A binder to this site on aegerolysin Aa-Pri1, from Hypocreales, has to satisfy mixed chemistry. Nonpolar side chains on the target's strands lie alongside loops with accessible backbone groups, while acidic and basic residues sit close together. The problem is to cover the nonpolar surface without leaving buried polar groups unpaired.

Target sequence: MAYAQWIILAIYNGLADGSITIKNVNLKLGKFFGESSMDYEMSADRINRKTIVTNETRYVRACGRAHSPSGTEGSLELYQADVKICKIYWSCPWGSKSNEFRIEDHDPTTSQYWVNCGPYSRESGAIGVVTLAIKPAWRYST

Starting design, a 67-residue minibinder: MTILEAIERMLADPNLLPKERRMLENLRDVAREEPGDFPPPVARLAAAGDRDAFLLPFLGDDDDEEQ

The predicted pose of the binder on its target:
Amino acid sequence: MAYAQWIILAIYNGLADGSITIKNVNLKLGKFFGESSMDYEMSADRINRKTIVTNETRYVRACGRAHSPSGTEGSLELYQADVKICKIYWSCPWGSKSNEFRIEDHDPTTSQYWVNCGPYSRESGAIGVVTLAIKPAWRYST
Amino acid sequence: MTILEAIERMLADPNLLPKERRMLENLRDVAREEPGDFPPPVARLAAAGDRDAFLLPFLGDDDDEEQ
Repeated sequence: MAYAQWIILAIYNGLADGSITIKNVNLKLGKFFGESSMDYEMSADRINRKTIVTNETRYVRACGRAHSPSGTEGSLELYQADVKICKIYWSCPWGSKSNEFRIEDHDPTTSQYWVNCGPYSRESGAIGVVTLAIKPAWRYST
Repeated sequence: MTILEAIERMLADPNLLPKERRMLENLRDVAREEPGDFPPPVARLAAAGDRDAFLLPFLGDDDDEEQ
């Protein structure tokens, strides 16, 4: 079974103290998958339970569904305790359409967090592996 | 080397773990249908023969024990 529309978020916690948690997962199209196979769906509730401790990288993986040409589209939010770090949005549409990936709800000039996004594909096909690093914003701290 | 050729070379390893084989079979199907669906950074890892780096995002710490 071919899942040509996919994204993997590789989320690295570079904060010295405090875990990053995932909240408010909203998957509009497609499914999450885990290490077992792209064929098996992982629930949004399991994604919402992920915790990324200091110096850890954790993965969120999504793709299209079998027999339903829809691609994958969704969002999630990253938190440290009750403080919102950012919102992540992706769209990997079926067909010859452009991909989207956005970091939202994060102002790099004012936030206490530095959020860095590695390269990804904006053309048709899979978005790919997007490395997302979260670190303290040195300019912001005292 | 194409992404499909690289994946098929990885699948020839008799010592693959079952989860590695299953994921590579999924990715082989993707490569067969749409070979250009592997963004260049991902395709380069496969072409370099670095199976562990290529598979890491697909098989990385998917930890169910936090439940």

All structures described here were modeled, and the effects on binding are estimates that no experiment has tested. Each mutant was built on and compared with the reference, the best design up to that point.

## Mutant 1: V30I/E34Q

The paired changes V30I/E34Q were predicted to be advantageous, and both entered the reference. In the binder's second helix, Val30 had rested against target Ala2, Tyr3 and Ala4. Isoleucine kept those contacts and also reached target Met38. In the following loop, binder residue 34 touched target Ala4 as either glutamate or glutamine. The extra carbon may have filled a small gap, and losing a charge may have suited the nonpolar neighborhood, but neither change was tested alone.

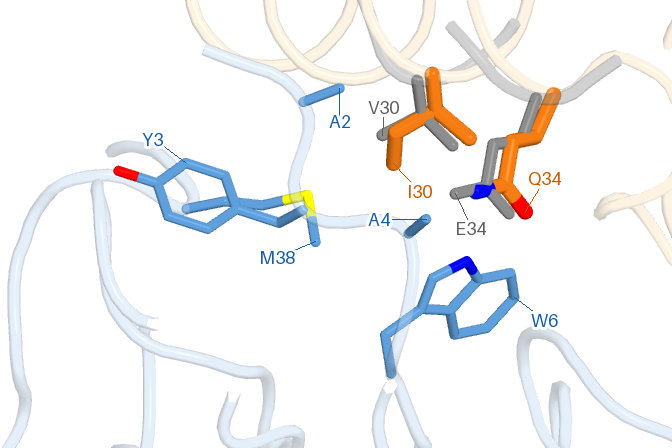
V30I/E34Q beside target Ala2, Tyr3, Ala4 and Met38, with old side chains in gray, new ones in orange and target residues in blue. Each close-up shows one of several predicted models, with close polar atoms joined by dashes; the description keeps to bonds found in a majority of the models.

## Mutant 2: F58K/Q67R

F58K/Q67R was predicted to be severely damaging. Binder Phe58, in the fourth helix, had nestled against target Trp6 and Ile8 while its backbone hydrogen-bonded to target Arg61. Binder Gln67 had no steady partner. The mutant could not be placed reliably on the target. Putting a charge on a nonpolar patch seemed the likelier cause, although the tail change could have contributed.

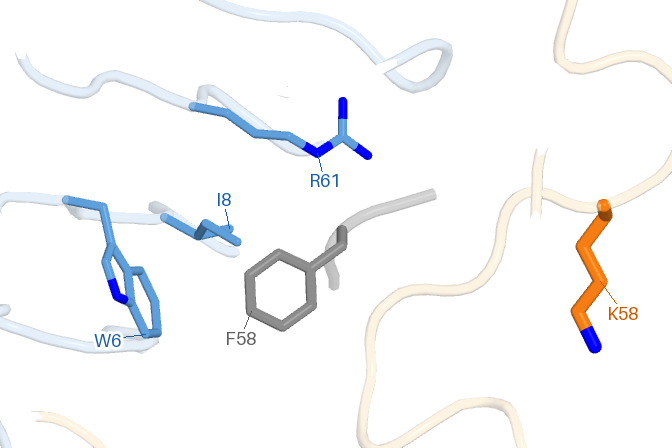
F58K overlaid on the earlier design's pose, with target Trp6, Ile8 and Arg61.

## Mutant 3: N26Q

The prediction for N26Q was a damaging effect, so asparagine stayed. From the second helix, binder Asn26 had hydrogen-bonded to target Asp39 and the backbone of target Met38. Glutamine kept both bonds and added one to target Ser37. However, binder Met23 lost contact with target Phe33 and Glu35, and binder Asp29 lost its bond to the backbone of target Met1. The longer amide may have been accommodated at its neighbors' expense.

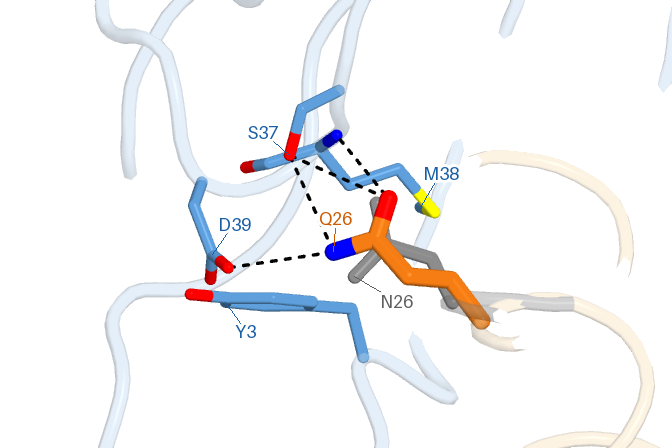
N26Q with target Ser37, Met38 and Asp39.

## Mutant 4: M23I

On its own, M23I was predicted to be highly damaging. Binder Met23, also in the second helix, had lain along target Phe33, Glu35, Ser37 and Met38. With isoleucine, no dependable bound arrangement emerged. Both residues are hydrophobic, which pointed to shape: flexible, unbranched methionine could probably follow this loop where a shorter side chain, branched near the backbone, could not.

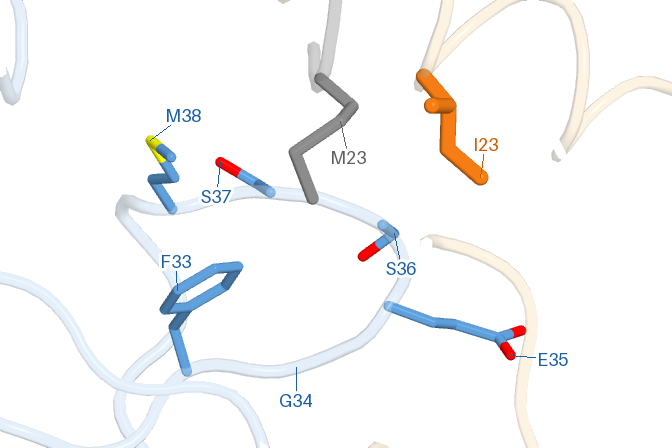
M23I beside the target loop from Phe33 to Met38.

## Mutant 5: D37S

D37S was computed to be advantageous and was carried forward. Binder Asp37, a loop residue, had touched target Ala4 and Gly125. With serine there, the binder's backbone hydrogen-bonded to the backbone of target Ala126, and binder Pro39 gained contact with that same alanine. Since the new bond did not use the hydroxyl, the benefit plausibly came from a small, neutral residue letting the loop settle against an uncharged surface.

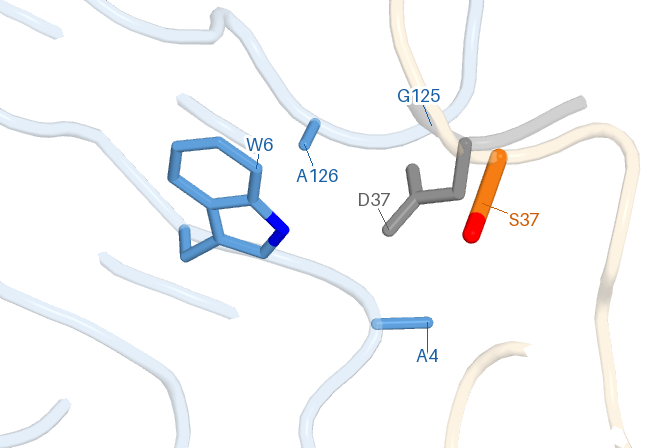
D37S with target Ala4, Gly125 and Ala126.

## Mutant 6: I30M/P57Y

Combining I30M/P57Y had a strongly damaging predicted effect. Binder Ile30 had contacted target Ala2, Tyr3, Ala4 and Met38. Binder Pro57, in the fourth helix, had fitted against target Ile8 and Val129, with a backbone hydrogen bond to target Arg61. The mutant's position was too uncertain to assign new contacts. Tyrosine may have crowded the strand surface, or methionine may have fitted less well than isoleucine, and these possibilities could not be separated.

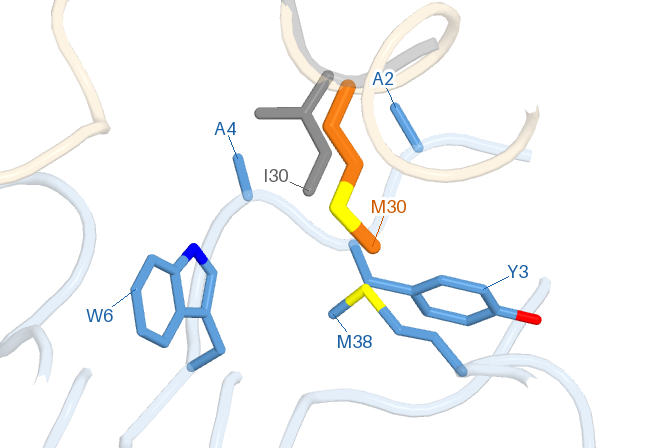
I30M superimposed on the earlier design's pose, near target Ala2, Tyr3, Ala4 and Met38.

## Mutant 7: E66D

E66D was predicted to be tolerated, with essentially no effect, and was not kept. In the binder's tail, Glu66 had lacked a consistent contact, whereas aspartate formed a salt bridge with target Arg46. An ion pair on a flexible tail may barely repay the cost of shedding water and ordering the chain.

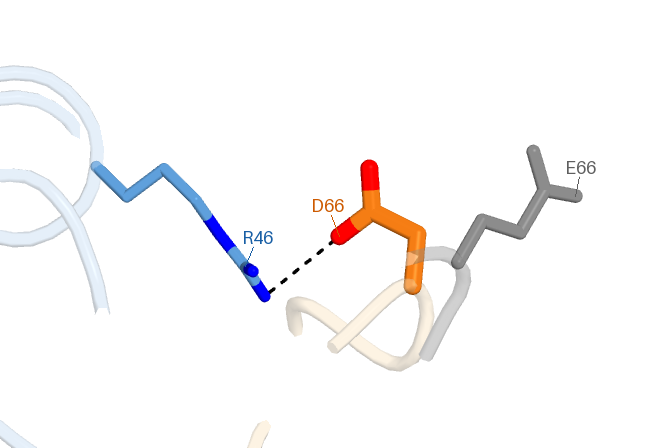
E66D with target Arg46.

## Mutant 8: I30F/Q34I

Modeling marked I30F/Q34I as very damaging. Binder Phe30 kept target Ala2, Tyr3 and Met38 as neighbors but exchanged Ala4 for Met1, while binder Ile34 touched target Ala2 as well as Ala4. Binder Ser37 and Pro39 gained contacts with target Trp6. Along the second helix, however, binder Met23, Asn26 and Asp29 lost their packing against target Phe33, Met38 and Ala2, respectively. The added bulk may have displaced the helix, though neither change could be blamed alone.

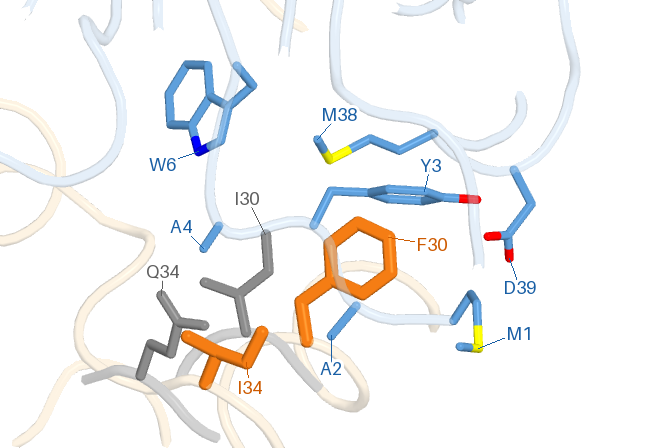
I30F/Q34I with target Met1 through Ala4, Trp6 and Met38.

## Mutant 9: F58A

The single change F58A was predicted to be severely damaging. It removed the binder ring that had covered target Trp6 and Ile8, and no trustworthy complex resulted. Alanine could in principle still make the backbone bond to target Arg61, so the side chain itself appeared important. Loss of that ring could also account for the earlier lysine mutant without invoking charge.

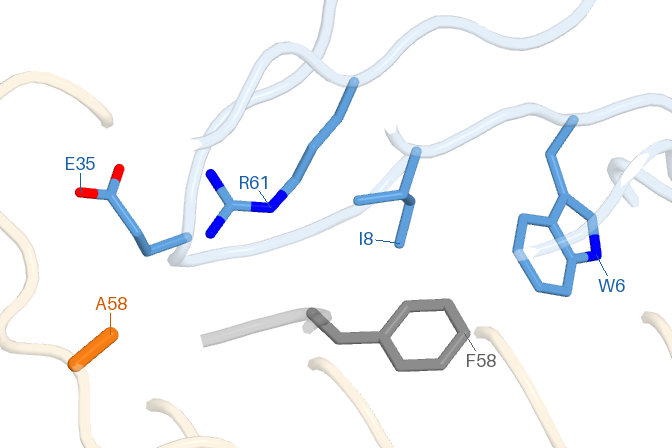
F58A laid onto the earlier design's pose, with target Trp6, Ile8 and Arg61.

## Mutant 10: G60A/D61E

G60A/D61E was tolerated, leaving predicted binding about level and the reference unchanged. At the base of the binder's tail, Gly60 had only grazed target Tyr59 and Arg61. Alanine packed against the tyrosine and made a backbone bond to the arginine. Binder Asp61 had formed a salt bridge with target Arg58 while sitting near the like charge of target Glu35, whereas glutamate lost the bridge and only brushed Glu35.

Elsewhere, binder Asp63 no longer lay close to target Glu35, and binder Ser37 traded its bond with target Ala126 for bonds with Ala4 and Trp6. Gains and losses may have canceled.

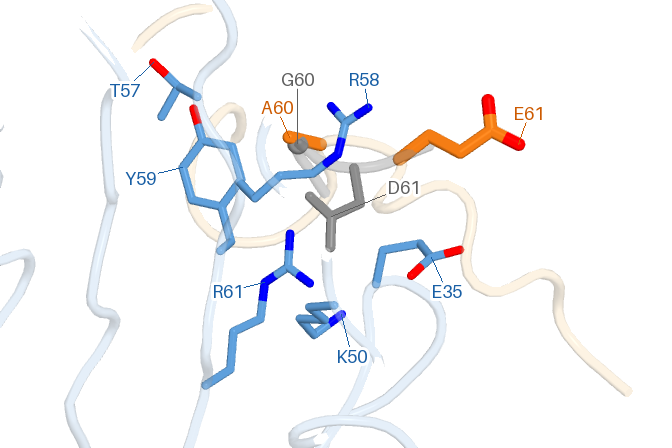
G60A/D61E with target Glu35, Arg58, Tyr59 and Arg61.

## Mutant 11: L56R/D63R

Together, L56R/D63R was predicted to be advantageous and became the reference. Binder Asp63 had sat near the negative charge of target Glu35. Arginine instead formed a salt bridge with target Glu56 and a hydrogen bond to the backbone of target Thr51. It also lay against target Arg58, despite their like charges, and bonded to it through its own backbone. Binder Glu65 gained contacts with target Arg49 and Lys50.

Binder residue 56, in the fourth helix, only skimmed target Tyr59 before and after. The contacts suggested better charge matching in the tail, but the gain belonged to the pair.

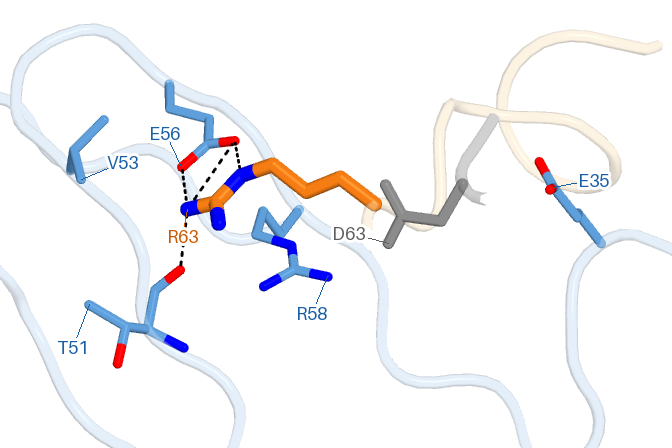
D63R with target Glu35, Thr51, Glu56 and Arg58.

## Mutant 12: P57F/E65A

For P57F/E65A, the expected effect was highly damaging. The changes removed binder Pro57 from target Ile8 and Val129, and took away binder Glu65, which had touched target Arg49 and Lys50, bonded to the Thr51 backbone and paired with Arg58. No convincing placement was found. This result and the earlier tyrosine mutant were consistent with a poor fit for aromatic rings at binder position 57, but each included a second change.

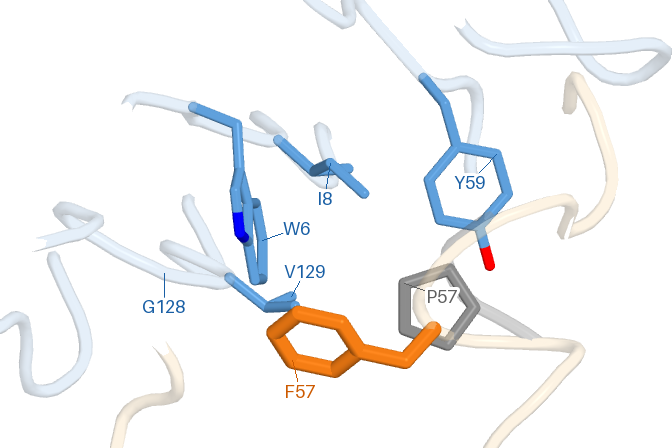
P57F overlaid on the earlier design's pose, with target Trp6, Ile8 and Val129.

## Mutant 13: R56S/Q67K

R56S/Q67K was predicted to be damaging and was set aside. Binder Ser56, like arginine, made only glancing contact with target Tyr59, and binder residue 67 remained without a steady partner. Binder Ser37 gained contact with target Ala4, and binder Asp61 was no longer close to target Glu35. These contacts did not explain the decline.

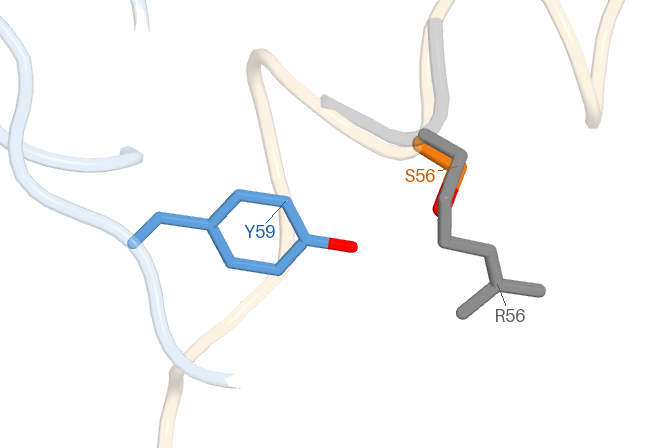
R56S with target Tyr59.

## Mutant 14: E33M/P39Y

A strongly damaging effect was computed for E33M/P39Y. Binder residue 33, in the second helix, touched target Ala2 either way. In the loop, binder Pro39 had rested on target Ser121, Ala126 and Gly128, but tyrosine lay against Pro119, Tyr120 and Ser121. Binder Ser37 switched its bond from target Ala126 to Ala4, and binder Asp29 regained target Ala2. A similar switch had been tolerated in G60A/D61E, so losing proline's compact fit or rigidity seemed a likelier cause, although the methionine could not be cleared.

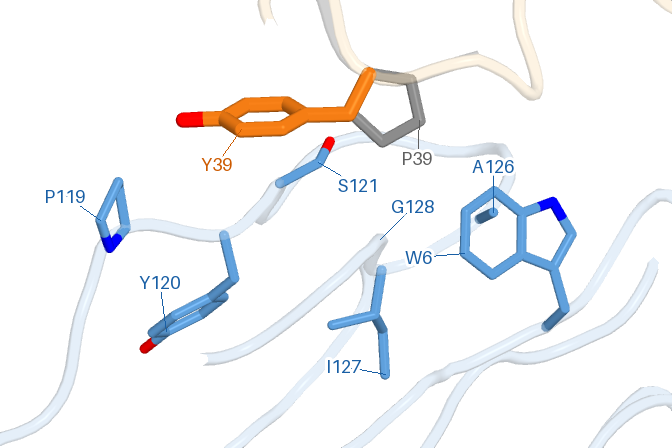
P39Y with target Pro119, Tyr120, Ser121, Ala126 and Gly128.

## Mutant 15: D61W

D61W came out as damaging in the prediction. It removed the like-charge pairing of binder Asp61 with target Glu35, but tryptophan scarcely reached Glu35 or Tyr59. Farther along the tail, binder Glu65 lost its contacts with target Arg49 and Lys50 and its salt bridge with target Arg58. The large ring probably redirected the tail while finding little surface to cover.

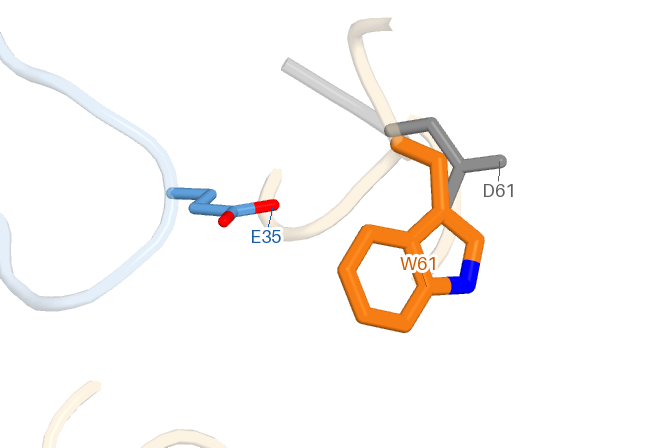
D61W with target Glu35.

## Mutant 16: N26Q/Q34N

The pair N26Q/Q34N was predicted to be damaging, and the reference stood. Binder Gln26 preserved asparagine's bonds to target Ser37, Asp39 and the Met38 backbone, and binder Asn34 still touched target Ala4. Binder Ser37 gained bonds to target Ala4 and Trp6, but binder Ile30 lost Ala4, and binder Met23 again lost target Phe33 and Glu35. That repetition supported the inference that extra length at binder position 26 disturbed nearby packing.

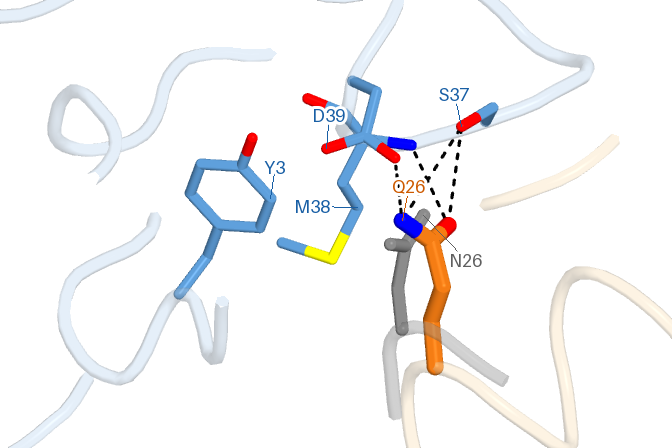
N26Q beside target Tyr3, Ser37, Met38 and Asp39.

## The resulting design

The best design was mutant 11, carrying V30I/E34Q/D37S/L56R/D63R relative to the start. It was predicted to be far better than the starting design, with a confidently modeled interface.

Final sequence: MTILEAIERMLADPNLLPKERRMLENLRDIAREQPGSFPPPVARLAAAGDRDAFLRPFLGDDRDEEQ

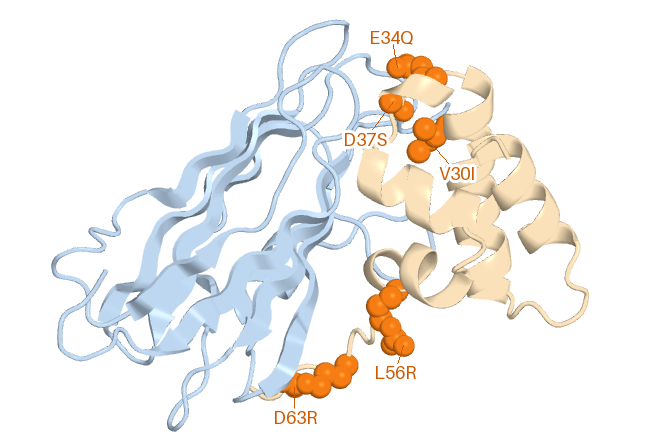
The whole final complex, with the target in pale blue, the binder in pale orange and side chains that differ from the start as orange spheres.

The predictions favored closely fitted nonpolar anchors. The clearest were the aromatic binder Phe58 against target Trp6 and Ile8, and the flexible binder Met23 along the loop at target Phe33. Binder Ile30 against the target's N-terminus and Met38, and the compact binder Pro39 and Pro57, also appeared to carry the interface, though their evidence came from paired changes.

Among the binder's polar positions, the predictions favored a short amide at 26 and a small, neutral residue at 37. Gln34 was favored together with Ile30, and Arg56 together with Arg63, in a design whose tail paired Arg63 with target Glu56, and its own Asp62 and Glu65 with target Arg58.

They argued against removing the binder's ring at 58, branching at 23, lengthening 26 or placing tryptophan at 61, and less directly against aromatic residues at 30, 39 and 57. An added contact did not guarantee better predicted binding, especially when neighboring residues lost their packing.